Swapping side chains on a minibinder for an HTH-type transcriptional regulator

A loop tryptophan, with its broad ring and hydrogen-bonding nitrogen, was the most distinctive residue of the binding site on the target, an HTH-type transcriptional regulator from Lentibacillus. Facing it was a 90-residue minibinder. Every structure and binding effect described here was computed, and none was measured.

Target sequence: MYNSVTEDITNKIILEFAKTIEMFGFSTSEARLFVYLYLQDQPKTLDDMSKAFGKSKTTMSTSIRNLSNNGLVTLVWKKGVRKDLYEANKALFKTFMDGYISKWIEASSDQTNTLKQIQQDVEKRDTKELSKTYDDLADIIDFHQQIEISFNKLAHN

Starting binder sequence: MSEFREELRDIIDFLESYEEIKRLDPAEREALRKLIRRLKAVLEADSPDIKREIREVVTESQDQYLRMSGRDKVIEDIFEDLYEMVEEDD

Folding the sequences together gives this model.
């Protein structure tokens, strides 16, 4: 009775907040699981998650591993409790933005380095057939450098 | 198995799960793996000196963690529980 009203509101929050989390690159299942855990007053077991979502514990475990790898969820130590307990990281802005910014900076730098190596190979061949490719490549490298510059500005603030 | 041994087993099991799931740099992972190995050895030996042996493991592991730049609150809470387990009755 009391839980029925709370479940309805919780489900609405899960559906809406999960959209934002998906924009950070998480699956629908992972996003919904994170919001569910974020809204809980206490850490939850895989059994709790399995019941809440009507999914197997194996499915929940897979989602939990990815969320944990990205710093969204952590394992909780509670004396006397043998089952693994999980909770969502409550520092929302830091959790999502710091990791996201760092991933983009690293990826953009790695891609730029690889693209510059390709550019050197194109230069060594020095043929008219590759002239357009060289120009396109320069534009692509410039794009990646602008991504890196933009995300570094965000990281400073 | 006594409640003491069950509690030590529970801590070991938790630390194994934690090491599998937590993203750790190489130094942190090595320190955690060492802690797990030493606690398992103490549990397996089950000597009359088990509390003293646990205290030695925790003290040495805690010193290693204190020299790391990052502090892990989960590991610190585990150290607190281990010290509590081996406190002498007064």
């Amino acid at each position: 009775m009391y839980n029925s009203v709370t479940e309805d509101i919780t489900n609405k929050i899960i559906l809406e907040f999960a959209k934002t989390i998906e924009m950070f690159g998480f699956s629908t299942s992972e996003a919904r699981l994170f919001v569910y855990l974020y809204l809980q007053d206490q850490p939850k077991t895989l059994d709790d998650m399995s019941k809440a979502f009507g999914k197997s514990k194996t499915t929940m475990s897979t989602s939990i591993r990815n969320l944990s790898n990205n710093g969204l969820v952590t394992l909780v130590w509670k004396k006397g409790v043998r089952k693994d307990l999980y909770e969502a990281n409550k520092a929302l802005f830091k959790t999502f933005m710091d990791g996201y910014i760092s991933k983009w900076i690293e990826a953009s730098s790695d891609q730029t380095n690889t693209l510059k190596q390709i550019q050197q190979d194109v230069e060594k061949r020095d043929t008219k057939e590759l002239s357009k490719t060289y120009d396109d490549l320069a534009d692509i490298i410039d794009f990646h450098q602008q991504i890196e510059i933009s995300f570094n500005k965000l990281a400073h603030n | 198995m006594s409640e003491f041994r069950e509690e030590l087993r529970d801590i070991i099991d938790f630390l194994e799960s934690y090491e599998e799931i937590k993203r750790l740099d190489p130094a942190e992972r090595e320190a955690l793996r060492k802690l797990i190995r030493r606690l398992k050895a103490v549990l397996e030996a089950d000597s009359p000196d088990i509390k003293r042996e646990i205290r030695e493991v925790v003290t040495e592991s805690q010193d290693q963690y204190l020299r790391m730049s990052g502090r892990d609150k989960v590991i610190e809470d585990i150290f607190e529980d281990l010290y509590e387990m081996v406190e002498e009755d007064d």

The binder's I11 and F14 in helix 1, and I78 in helix 4, lay against that tryptophan, W77, while its D81 in helix 4 made a hydrogen bond to it. F14 also covered target L75 and V76. Further along helix 1, Y18 rested on target L75, I21 met target Y86, and S17 hydrogen-bonded to target D84. The same helix supplied salt bridges from E6 and D10 to target R82, from E7 to target K79, and from E20 to target R65. Each mutant was made from, and compared with, the best design so far, called the incumbent.

The first mutant, E7D, was predicted to be a roughly neutral change. The binder's glutamate had lain along target K79 and paired with its charge, whereas aspartate, one carbon shorter, only grazed it. That salt bridge apparently contributed little, as is common for charge pairs exposed to water. The starting design remained the incumbent.

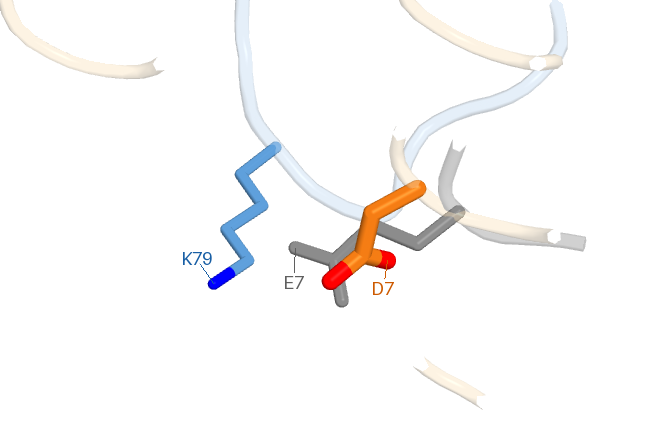
The E7D swap is shown beside target K79, with the old side chain gray, the new one orange and the target residue blue. These views use one predicted model apiece and draw its polar contacts as dashes; the description keeps to bonds found in a majority of the models.

Carrying E7V, I11T, Y18F and D81E, the binder was predicted to bind worse than the incumbent. It could not be placed reliably on the target, so only the old contacts offered clues. The swaps removed the acid facing target K79, took a hydroxyl from the ring on target L75, and altered both a hydrophobic neighbor and a hydrogen-bond partner of target W77. Any of these might have mattered, and none was kept.

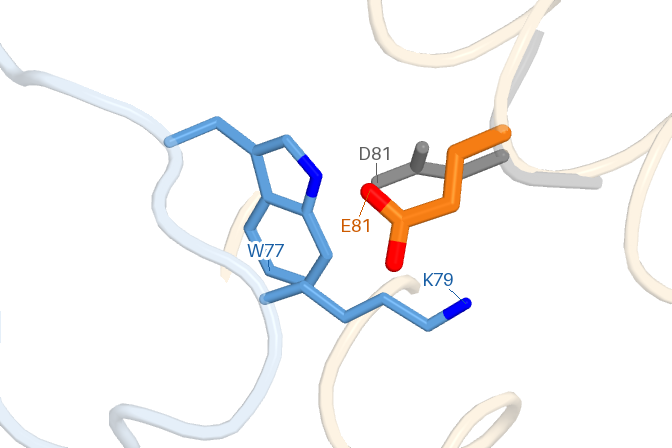
D81E is shown near target W77 and K79, with the mutant laid onto the incumbent's pose.

In simulations of the complex, the mutant with E7D and F14N was predicted to bind less favorably than the incumbent. Its position was uncertain, and it was dropped. Since E7D alone had appeared neutral, suspicion fell on F14N, which put a small polar amide where a hydrophobic ring had spanned target L75, V76 and W77.

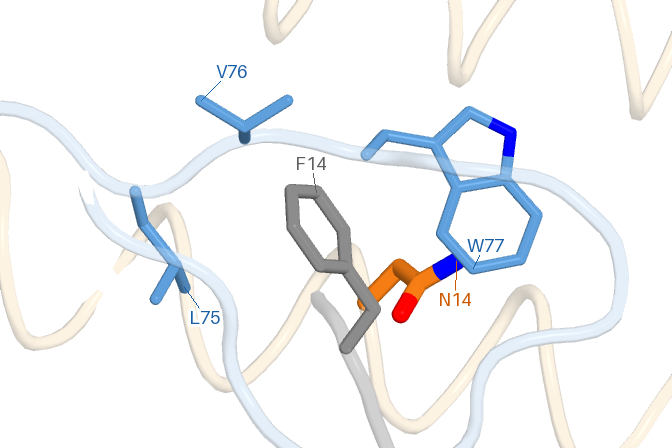
F14N is superimposed on the incumbent's pose beside target L75, V76 and W77.

With F14L alone, predicted affinity worsened. No dependable pose emerged, and the swap was discarded. Leucine preserved the hydrophobic character of binder position 14, so that property was evidently insufficient. The reach and flat face of phenylalanine probably suited the stretch from target L75 to W77 better than a shorter, branched chain did.

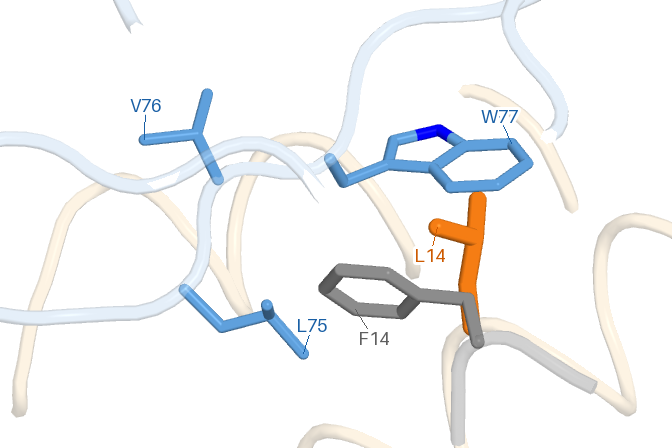
F14L is shown against target L75, V76 and W77, using the incumbent's pose.

The combination of E7L, S17Y, Y18W and I78V was computed to be a worse binder. It removed the charge facing target K79, introduced large rings at positions that had met target D84 and L75, and trimmed a side chain on target W77. Crowding by the neighboring rings was plausible, but without a trustworthy complex the cause stayed open. The incumbent stood.

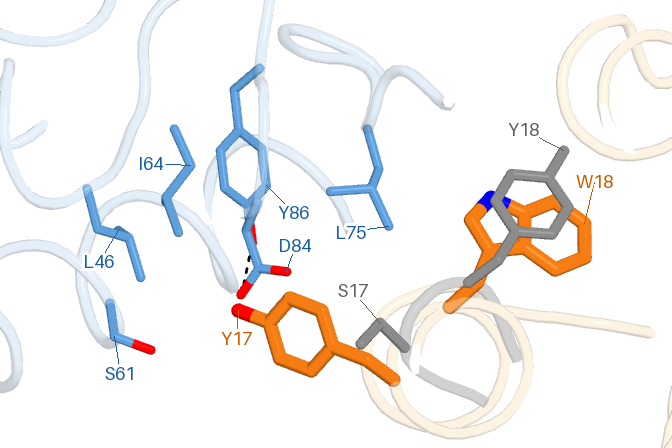
S17Y and Y18W are shown among target L46, S61, I64, L75, D84 and Y86.

Carrying I21L, the binder was expected to bind much like the incumbent. Isoleucine had touched target Y86, while leucine settled against target R65, S68 and L75. Moving the branch point seemed to exchange one patch of packing for another of similar worth. The incumbent kept I21.

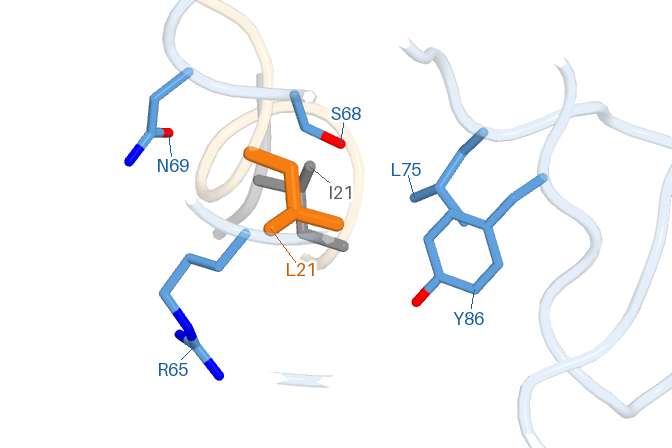
I21L is shown with target R65, S68, N69, L75 and Y86.

Modelled with the target, the mutant bearing F14L, S17T, I21V and E84K was expected to bind less favorably than the incumbent. It lacked a reliable pose and was set aside. F14L had already been predicted to be harmful alone and could have accounted for the result. Little could therefore be learned about the other swaps, including the charge reversal at binder E84, a helix 4 residue that had only brushed target K79.

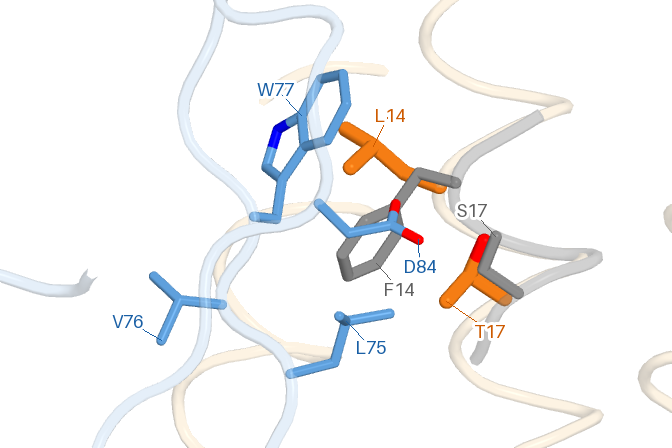
F14L and S17T are laid onto the incumbent's pose near target L75, V76, W77 and D84.

Next came I11L, S17N, E20D and E84K, and predicted affinity fell. The swaps reshaped a contact with target W77, changed the hydrogen-bond partner of target D84, shortened the acid paired with target R65, and put a positive charge near target K79. Even conservative swaps can spoil geometry, but no clear binding arrangement emerged to show whether they had. The incumbent was unchanged.

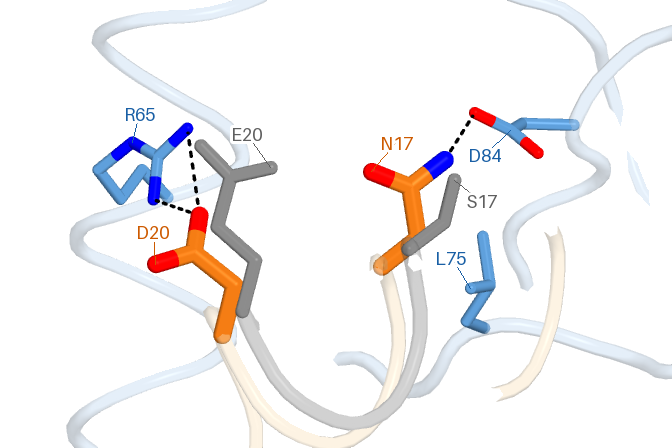
S17N and E20D are shown with target R65, L75 and D84.

Pairing F14W with V74K gave a worse predicted binder. Tryptophan might have been too large for the place F14 had occupied over target L75, V76 and W77. Alternatively, lysine might have brought an unpaired charge to hydrophobic target L75, which binder V74 in helix 4 had lightly touched. The mutant's placement was too doubtful to distinguish these ideas, and neither swap was kept.

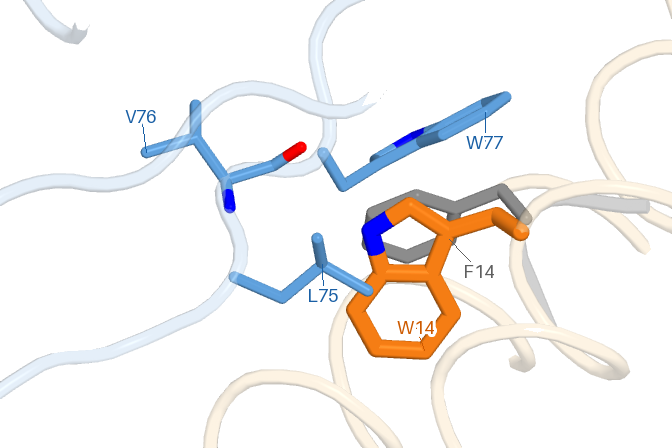
F14W is shown beside target L75, V76 and W77.

With E7V, F14Q, R23K and V74T, the binder was predicted to bind more weakly than the incumbent. It had no convincing pose and went no further. Binder R23, in a loop, had only skimmed target N69, and binder V74 was similarly peripheral. Given the earlier results, replacing the F14 ring with polar glutamine was the likeliest cause, although this mutant did not isolate it.

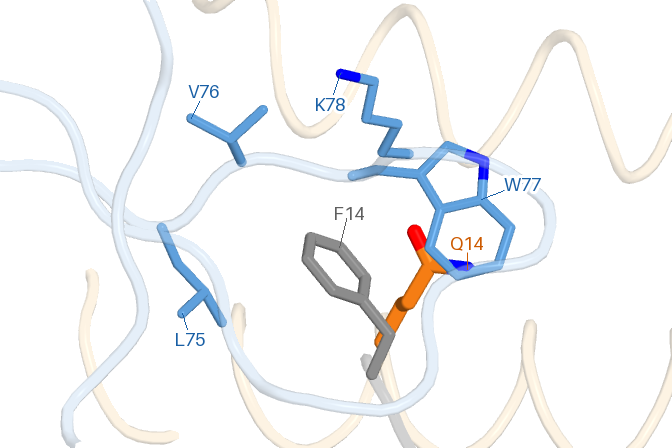
F14Q is overlaid on the incumbent's pose next to target L75, V76, W77 and K78.

In the simulated complex, the mutant combining E6S, D10A, Y18H and I21F was computed to bind less favorably than the incumbent. Both acids that had paired with target R82 were gone, a more polar ring replaced the one on target L75, and a bulkier residue replaced the one on target Y86. Losing the partners of R82 was a reasonable explanation, but the new contacts could not be established. The mutant was dropped.

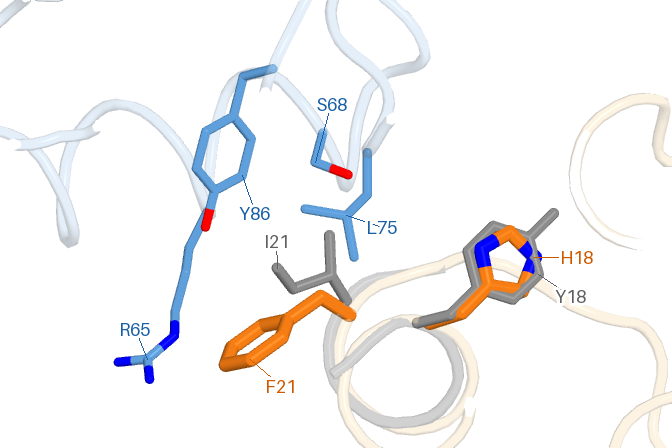
I21F and Y18H are placed in the incumbent's pose among target R65, S68, L75 and Y86.

After the swaps E7R, D10E, F14A and I21A, computed affinity worsened. The alanines removed most of the side-chain surface that had met target L75, V76, W77 and Y86. Arginine also put a like charge at the position facing target K79, and the acid facing target R82 grew longer. With no secure pose, these effects could not be separated, and the starting design stayed in place.

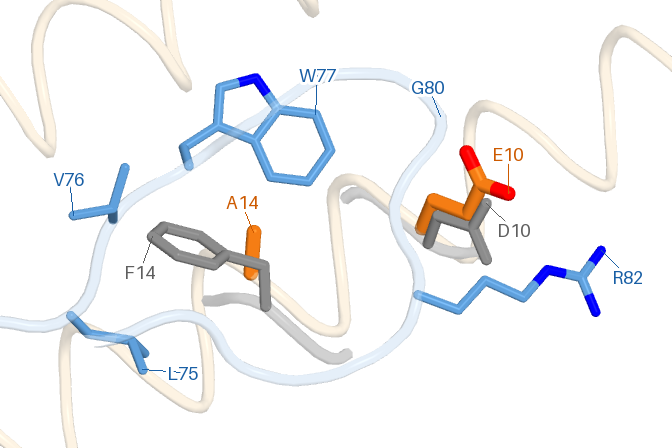
F14A and D10E are laid onto the incumbent's pose with target L75, V76, W77, G80 and R82.

The single swap K22M was predicted to make a better binder. Lysine at this binder loop position had made no lasting contact, whereas methionine lay against target S68 and T74. Next door, binder I21 shifted from target Y86 to L75. Methionine is flexible like lysine but has no charge to keep hydrated, which probably let it settle on the surface and extend the interface. This mutant became the incumbent.

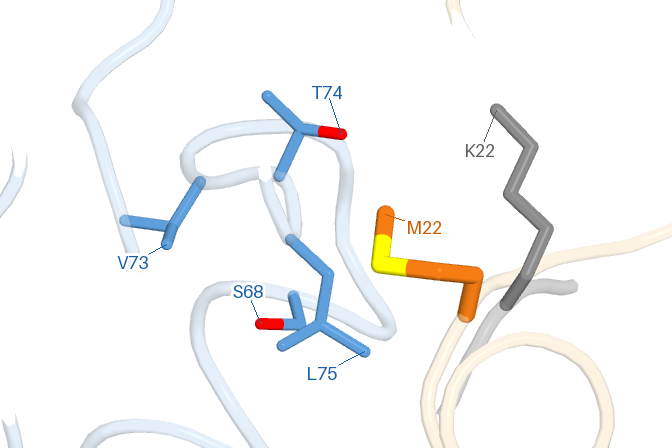
K22M is shown with target S68, V73, T74 and L75.

Carrying D25S and V74S as well, the binder was predicted to bind better than the new incumbent. Binder V74 had only grazed target T74, L75 and W77. Serine hydrogen-bonded to the backbone of target L75 and W77 and also nestled against W77, although binder I21 lost its contact with target L75, and M22 its contact with target S68. Even hydrophobic residues have polar backbone groups, and a small hydroxyl seemed well suited to reaching them. Binder loop position 25 made no persistent contact before or after, so V74S was the more visible explanation, but it was never tested alone. Both swaps were carried forward.

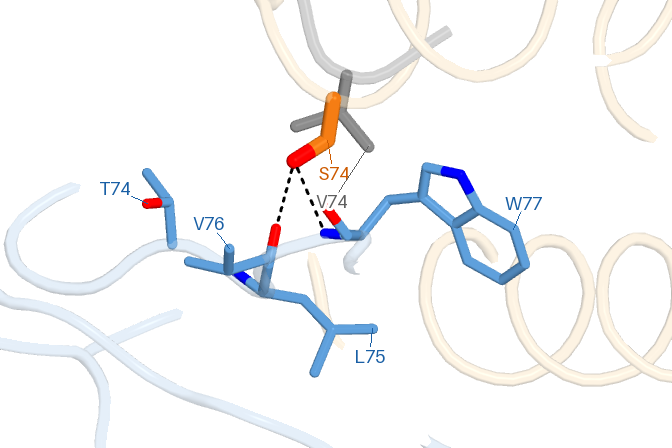
V74S is shown beside target T74, L75, V76 and W77.

In complex with the target, the mutant with S17T and I78R was predicted to bind less favorably than the incumbent. Binder S17 by then only brushed target L75 and D84, and threonine pressed more closely on L75. Arginine still lay against target W77, as isoleucine had. Elsewhere, binder D10 gained contact with target W77, and I21 and M22 with target S68. However, binder S74 lost both its packing and its backbone hydrogen bond with W77, and binder R23 left target N69. A charge within the hydrophobic group around W77 might have cost more than the added contacts repaid. Neither swap was retained.

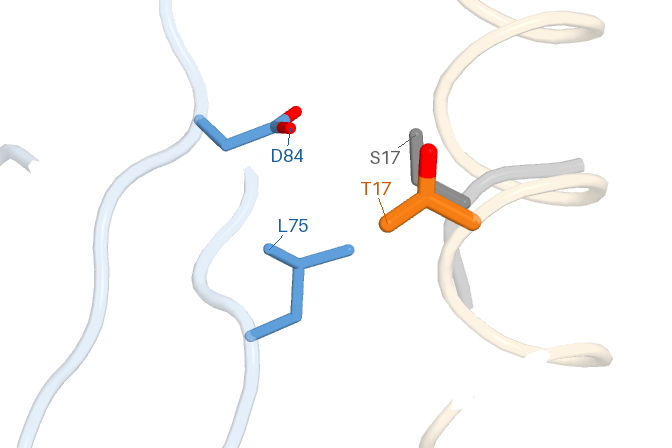
S17T is shown near target L75 and D84.

With I11K, E20Q, I21S and E84K in place, predicted affinity declined. Binder K11 still touched target W77, but Q20 lost the salt bridge to target R65, and S21 gave up target Y86 for glancing contact with S68 and N69. Binder K84 found no consistent partner. The hydrogen bond from binder D81 to target W77 also disappeared, along with the contact from binder R23 to target N69. Several losses probably added up, and the incumbent held.

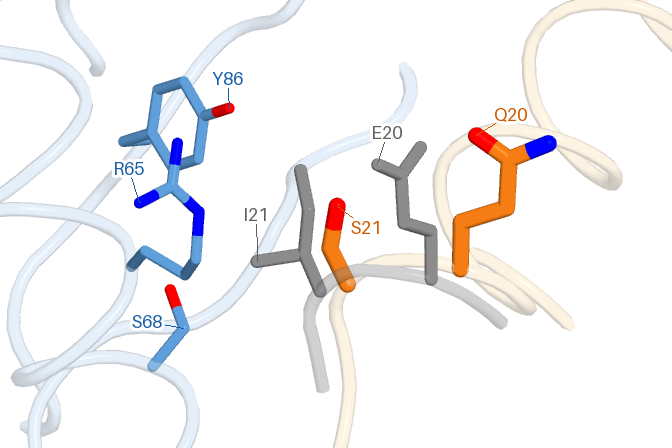
I21S and E20Q are shown with target R65, S68 and Y86.

The mutant with E7D, S17K, I21R and I78V was computed to be a better binder. Lysine at binder position 17 formed a salt bridge with target D84, which serine had scarcely reached. Binder R21 paired with the same aspartate, hydrogen-bonded to target Y86 where isoleucine had simply rested on it, and lay against target R65 despite their like charges. Binder V78 kept the contact with target W77, while D7 again gave up the salt bridge to target K79.

In the binder's loop, M22 gained target S68 and L75, and R23 moved from target N69 to G71. Binder S74 lost its packing and backbone hydrogen bond with target W77, so those contacts appeared dispensable. Long, positive side chains converging on target D84 offered the most natural explanation for the gain, though no swap could be credited alone. All four were carried forward.

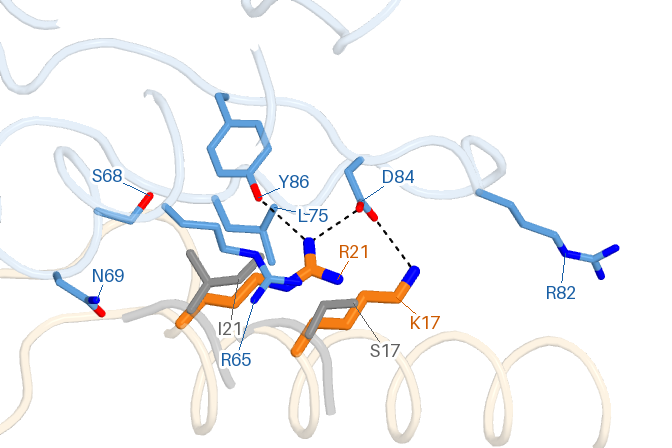
I21R and S17K are shown among target R65, S68, N69, L75, R82, D84 and Y86.

That mutant was the best design overall and was predicted to bind far better than the start, with a confidently modelled interface. It carried E7D, S17K, I21R, K22M, D25S, V74S and I78V.

Final binder sequence: MSEFREDLRDIIDFLEKYEERMRLSPAEREALRKLIRRLKAVLEADSPDIKREIREVVTESQDQYLRMSGRDKSIEDVFEDLYEMVEEDD

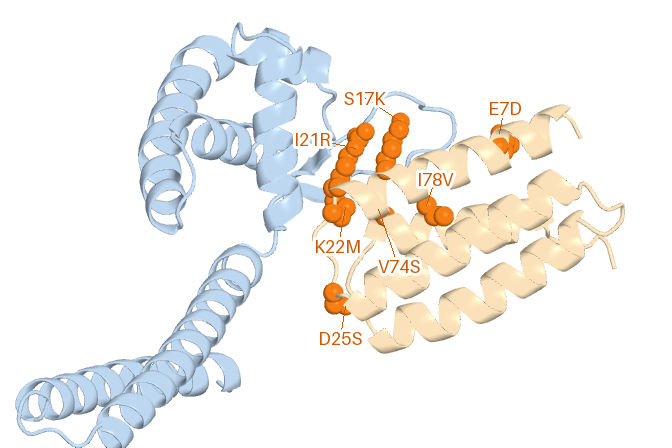
The whole final complex is shown with the target pale blue, the binder pale orange and the side chains that differ from the start as orange spheres.

The predictions favored a binder built around target L75, V76 and W77. Phenylalanine at binder position 14 spanned that stretch, while I11, a branched hydrophobic residue at 78 and a hydrogen bond from D81 surrounded W77. They also favored methionine at binder position 22, reaching target S68, T74 and L75, which was the only gain traced to a single swap. In combination with other swaps, they favored a small hydroxyl at binder position 74 for the backbone of target L75, and long positive side chains at 17 and 21 for target D84. Acids at binder positions 10 and 20 remained paired with target R82 and R65, and the backbone of binder R23 hydrogen-bonded to that of target S68.

The predictions tolerated losing the salt bridge to target K79, and allowed like charges to approach between binder R21 and target R65 and between binder R71 and target K94. They disfavored every mutant that replaced F14. Less certainly, because the swaps came in groups, they argued against removing the acids facing target R82 and R65, and against placing positive charges at binder positions 11, 74 or 78, beside the target's hydrophobic patch.